A binder at this site on the HI0074 family nucleotidyltransferase substrate-binding subunit from Negativicutes had to fit a largely helical surface where acidic and basic side chains lay among exposed hydrophobic ones. Covering the greasy patches meant also accommodating the nearby charges, which are costly to strip of water without a partner.

Target sequence: MIQRFEFSFELIWKCAKEHLYVQDGIDAASPKKVIRACRETGLLSEAETEQALKMVDDRNLTTHIYDEAFAASLIGRFPEYDAVMHSWLEKLK

Starting nanobody: QVQLQESGGGLVQPGGSLRLSCAASGRIDSDADMSWFRQAPGKEREFVAVAYGDGSRTFYADSVQGRFTVSRDDAKNTVYLQMNSLKPEDTAVYYCAILIYDRRDPSPLYWGQGTQVTVSA

Residues are numbered sequentially along each chain, without an antibody numbering scheme. All structures and effects described here were computed from models of the interface, not measured. Each candidate was compared with the parent sequence, the best design up to that point, and all edits were in the binder.

## Candidate 1

D to Y at position 31, R to K at 57, D to E at 102 and L to R at 109 together decreased predicted affinity sharply. No reliable binding arrangement emerged. In the parent, D31 had engaged target S30 and K33, R57 had paired with target D57, and L109 had rested against target H64, so several losses were possible.

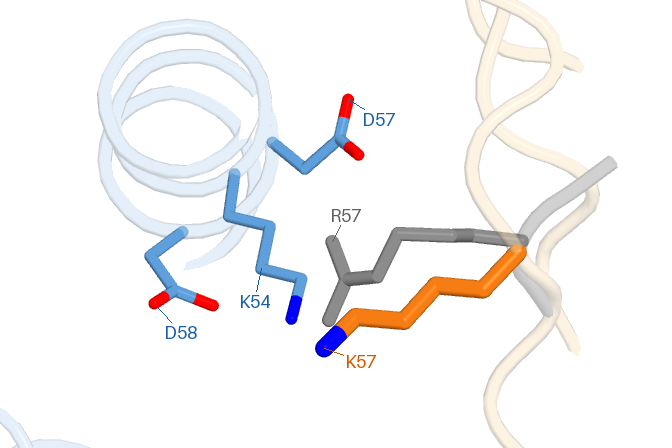
R to K at position 57 near target K54, D57 and D58, overlaid on the parent's pose, with the old side chain gray, the new orange and target residues blue. Dashes in these pictures mark polar contacts in a single prediction; the discussion ignores those that don't recur across predictions.

## Candidate 2

Combining D to G at position 31, D to E at 33, F to I at 59 and L to D at 99 was expected to reduce affinity greatly. The complex could not be modelled with confidence. Shrinking F59 may have uncovered target L61 and F70, while an acid at 99 replaced a hydrophobic contact with target N60 and H64.

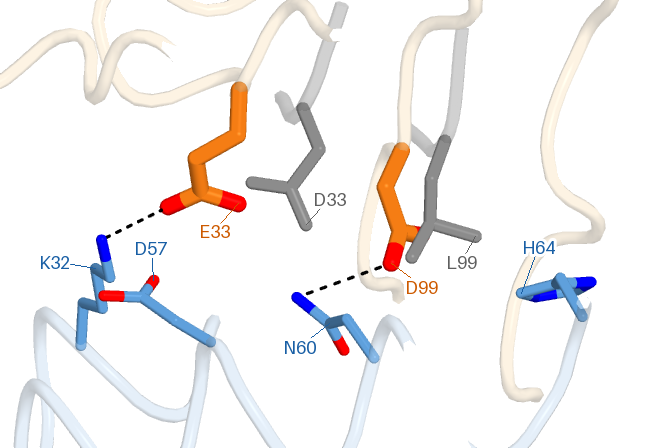
D to E at position 33 and L to D at 99, with target K32, D57, N60 and H64.

## Candidate 3

With I to T at position 28, Y to L at 52, L to V at 99 and D to G at 105, predicted affinity fell steeply. The binder's placement became uncertain. Smaller side chains might have loosened the fit of Y52 against target D57 and of L99 against target N60 and H64, though no edit was isolated.

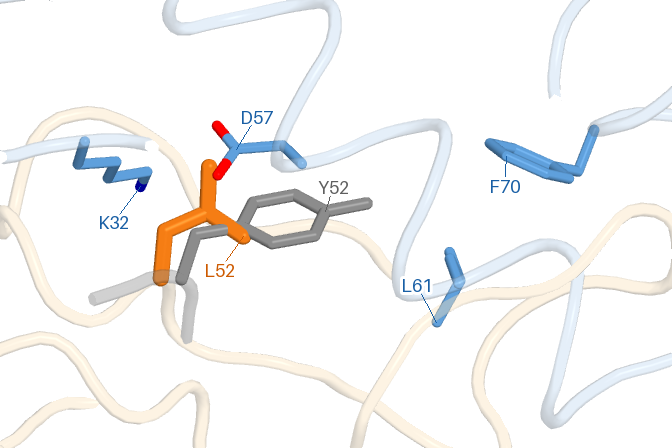
Y to L at position 52, overlaid on the parent's pose near target K32, D57, L61 and F70.

## Candidate 4

L to T at position 99, Y to L at 101, D to K at 105 and P to Y at 106 brought a large decrease in predicted affinity. There was no dependable structure to inspect. Among the possible costs, leucine could not reproduce Y101's hydrogen bond to target N60, and K105 might have repelled target K14.

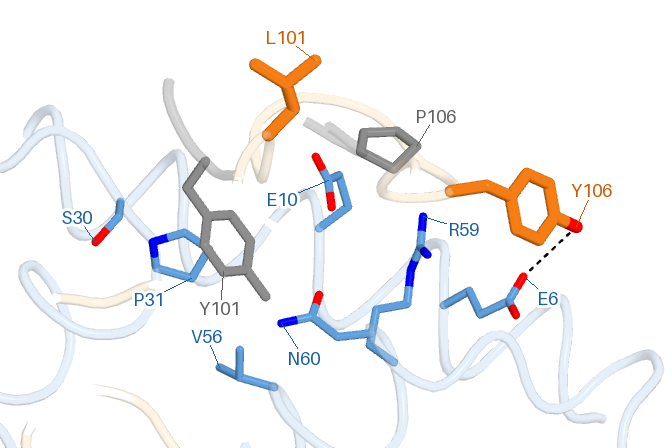
Y to L at position 101 and P to Y at 106, with target E10, P31, R59 and N60.

## Candidate 5

D to F at position 54, L to F at 99, Y to W at 101 and D to G at 105 left predicted affinity about level. F54 lay against target R36 but gave up the salt bridge, and F99 kept leucine's partners. W101 retained the hydrogen bond to target N60 and reached target W13, which position 105 had released. Gains and losses may have cancelled, and the starting sequence remained the parent.

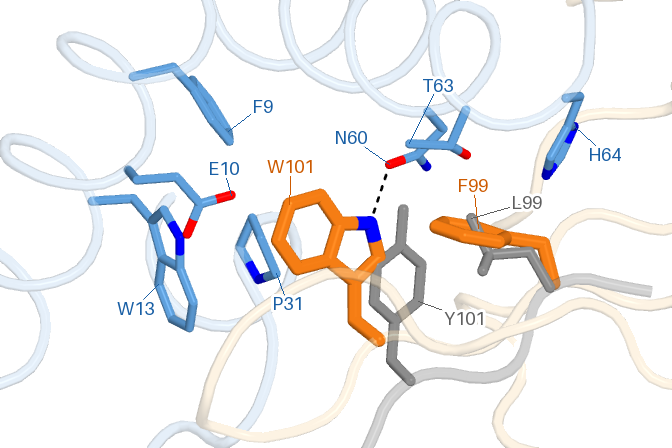
Y to W at position 101 and L to F at 99, with target W13, P31, N60 and H64.

## Candidate 6

On its own, D to Y at position 31 was expected to reduce affinity severely. No trustworthy complex formed. This CDR1 aspartate had hydrogen-bonded to target S30 and formed a salt bridge with target K33, so the starting arrangement probably needed its charge or its small size. The edit could alone have accounted for candidate 1.

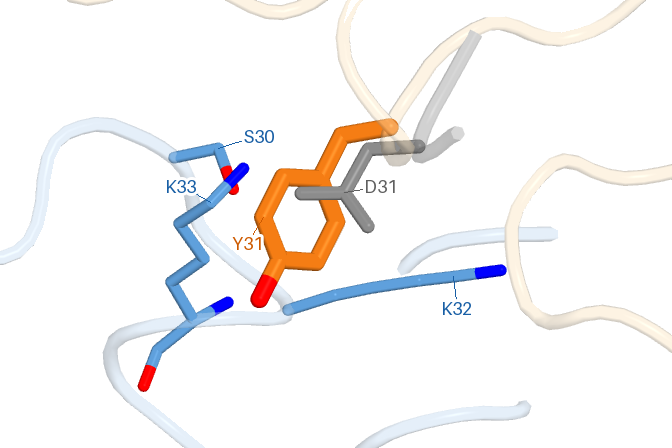
D to Y at position 31, overlaid on the parent's pose near target S30, K32 and K33.

## Candidate 7

D to Y at position 33, L to M at 99, Y to A at 101 and R to E at 104 increased predicted affinity. Binder D33 had sat near the like charge of target D57. Tyrosine hydrogen-bonded to that acid, kept the bond to target N60 and lay against target L61. In CDR3, E104 met target W13, paired with K17 and made a backbone hydrogen bond to R59, where arginine had made no steady contact. M99 stayed beside target N60 and H64, while A101 lost tyrosine's contacts.

The binder also shifted, surrendering the salt bridges from D29 and D31 to target K33 and bringing F47 against target D67 and F59 against target A69. Better charge matching was a plausible explanation, but no single edit could be credited. All four entered the parent sequence.

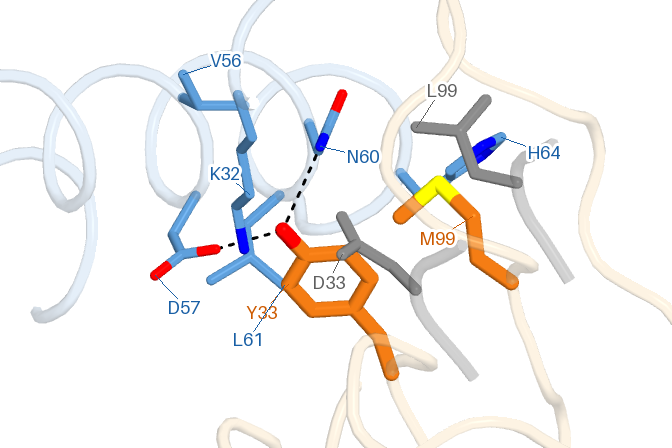
D to Y at position 33 and L to M at 99, with target D57, N60, L61 and H64.

## Candidate 8

S to N at position 107 decreased predicted affinity. The backbone hydrogen bond to target H64 survived, but neighboring P106 lost touch with target T63, suggesting that asparagine had disturbed the loop.

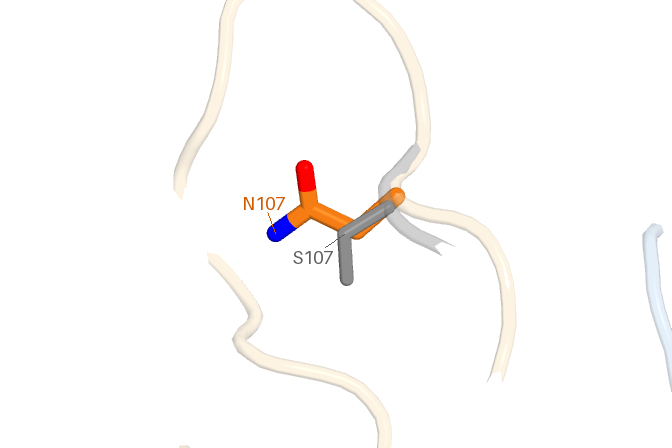
S to N at position 107, with no target residue close enough to draw.

## Candidate 9

Predicted affinity was essentially unchanged by P to H at position 106. Histidine stayed against target R59 and exchanged proline's packing with target T63 for a hydrogen bond, apparently an even trade. Proline was retained.

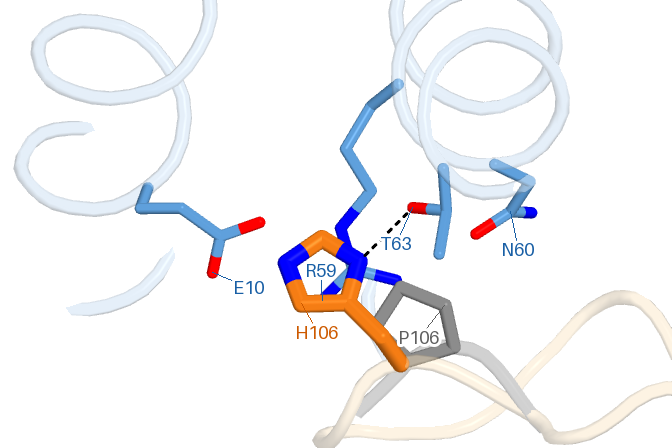
P to H at position 106, with target E10, R59, N60 and T63.

## Candidate 10

Y to W at position 33 was expected to reduce affinity. Tryptophan still covered target D57, N60 and L61 but lost the hydrogen bonds to D57 and N60. Although A101 gained a backbone bond to target N60, the tyrosine hydroxyl seemed more valuable than a larger ring.

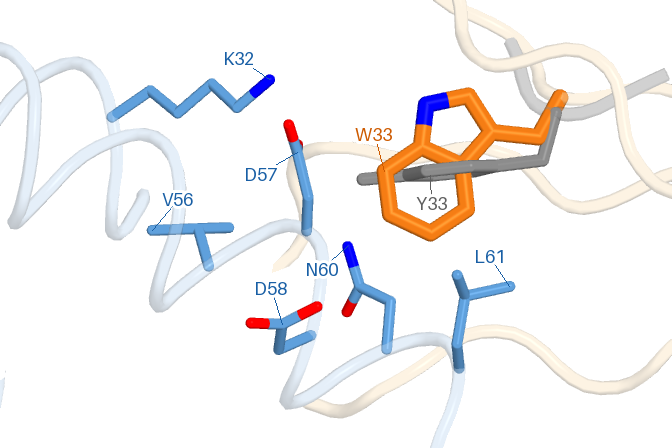
Y to W at position 33, with target D57, N60 and L61.

## Candidate 11

I to L at position 100 increased predicted affinity and was carried forward. Neither side chain touched the target consistently, so contacts did not explain the gain. Moving the branch away from the backbone may have eased the conformation of CDR3.

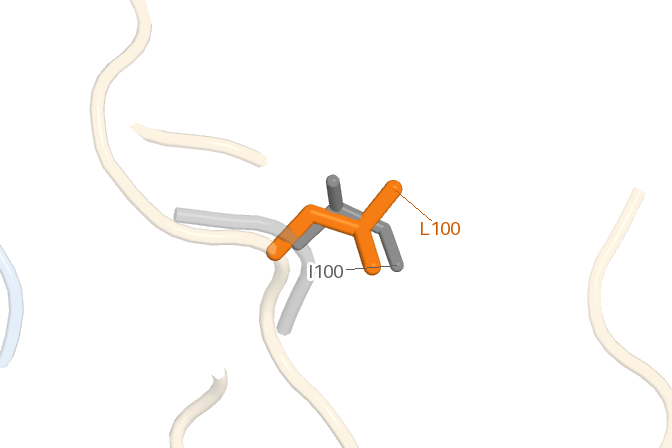
I to L at position 100, with no target residue close enough to draw.

## Candidate 12

With E to D at position 104, predicted affinity decreased. The contact with target W13 and the backbone bond to target R59 persisted, but the salt bridge to target K17 disappeared. Aspartate, one methylene shorter, presumably could not reach the lysine.

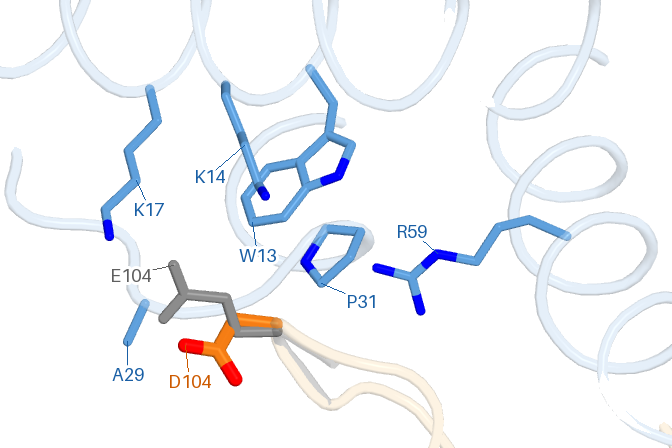
E to D at position 104, with target W13, K17 and R59.

## Candidate 13

G to S at position 53 was expected to enhance affinity and joined the parent sequence. This CDR2 glycine had no steady partner after the shift, and serine only grazed target K32. Elsewhere, A101 gained a backbone hydrogen bond to target N60 and D102 settled against target S30, while V50 drew away from target I65. The benefit may therefore have come from reseating the loops.

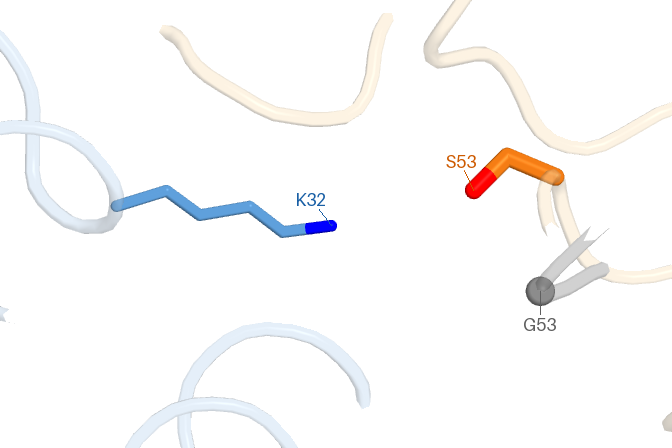
G to S at position 53, beside target K32.

## Candidate 14

P to V at position 106 made no appreciable difference to predicted affinity. Proline in this parent leaned on target R59, and valine also reached target N60 and T63. The broader contact brought no evident benefit, so proline stayed.

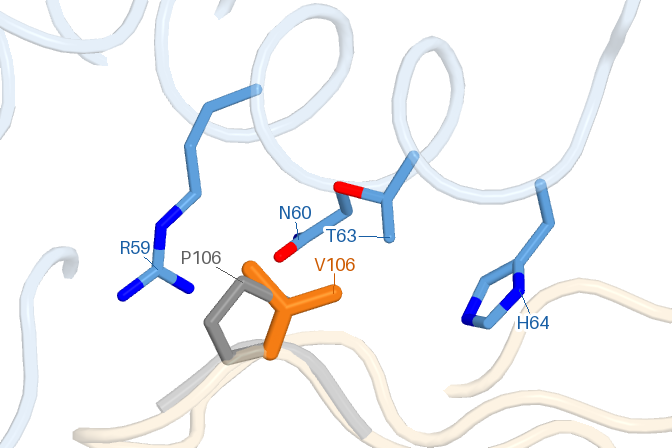
P to V at position 106, with target R59, N60, T63 and H64.

## Candidate 15

P to Q at position 106 decreased predicted affinity. Glutamine remained against target R59 and added a hydrogen bond to its backbone, so the contacts did not explain the loss. Ordering a long, flexible side chain may have cost more than accommodating proline, valine or histidine.

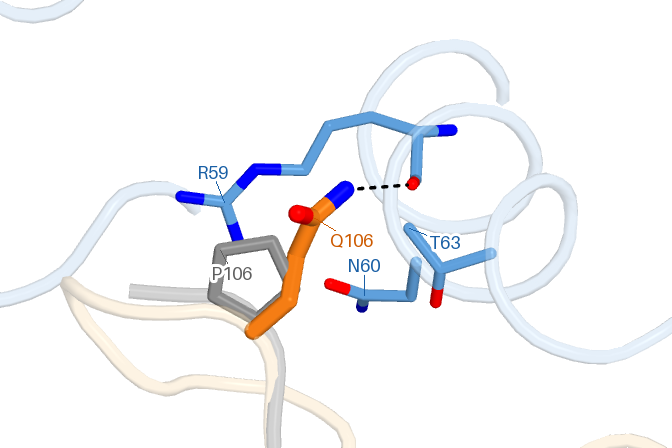
P to Q at position 106, with target R59, N60 and T63.

## Candidate 16

Y to N at position 33, V to M at 50, D to Y at 105 and P to W at 106 were together expected to reduce affinity greatly. The binding arrangement was no longer well defined. Losing Y33's ring and hydroxyl against target D57, N60 and L61 was a likely contributor, although the new CDR3 aromatics could also have crowded target R59.

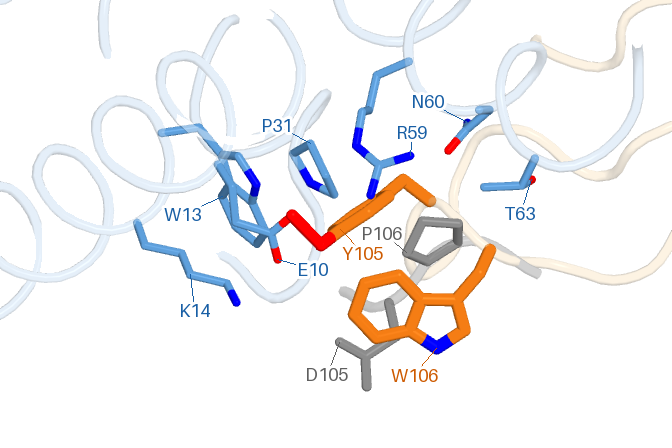
P to W at position 106 and D to Y at 105, with target E10, W13, R59 and T63.

## The overall best

Candidate 13 was the best design, with a confidently modelled interface and far higher predicted affinity than the start. It carried Y33, S53, M99, L100, A101 and E104.

Final sequence: QVQLQESGGGLVQPGGSLRLSCAASGRIDSDAYMSWFRQAPGKEREFVAVAYSDGSRTFYADSVQGRFTVSRDDAKNTVYLQMNSLKPEDTAVYYCAIMLADREDPSPLYWGQGTQVTVSA

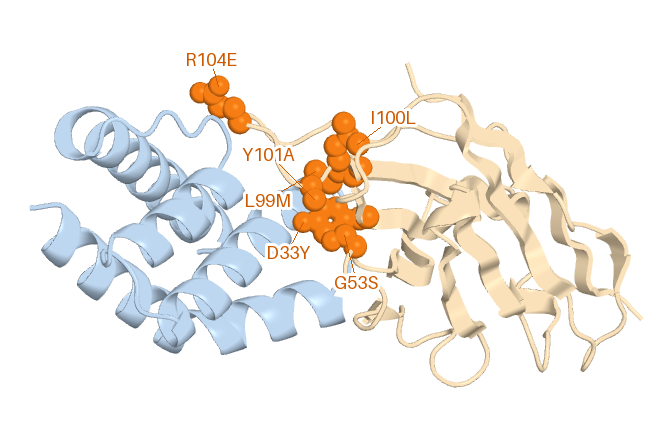
The final complex, with the target pale blue, the binder pale orange and side chains differing from the start as orange spheres.

## What the target wanted

The predictions favored tyrosine at binder position 33, covering target L61 while hydrogen-bonding to target D57 and N60, and an acid at 104 long enough to reach target K17. Around these, binder F47, Y52 and F59 supplied aromatic surface for target I65, L61 and F70, and hydrophobic M99 and L109 met target H64. Binder R57 paired with target D57, and D31 ended up paired with target K32.

Within the loops, the models preferred serine at 53 and 107 and leucine at 100, probably for indirect reasons, and accepted proline, histidine or valine at 106. They disfavored tryptophan at 33, aspartate at 104, glutamine at 106, asparagine at 107 and, in the starting arrangement, tyrosine at 31. Extra bulk or an added hydrogen bond did not by itself guarantee higher predicted affinity.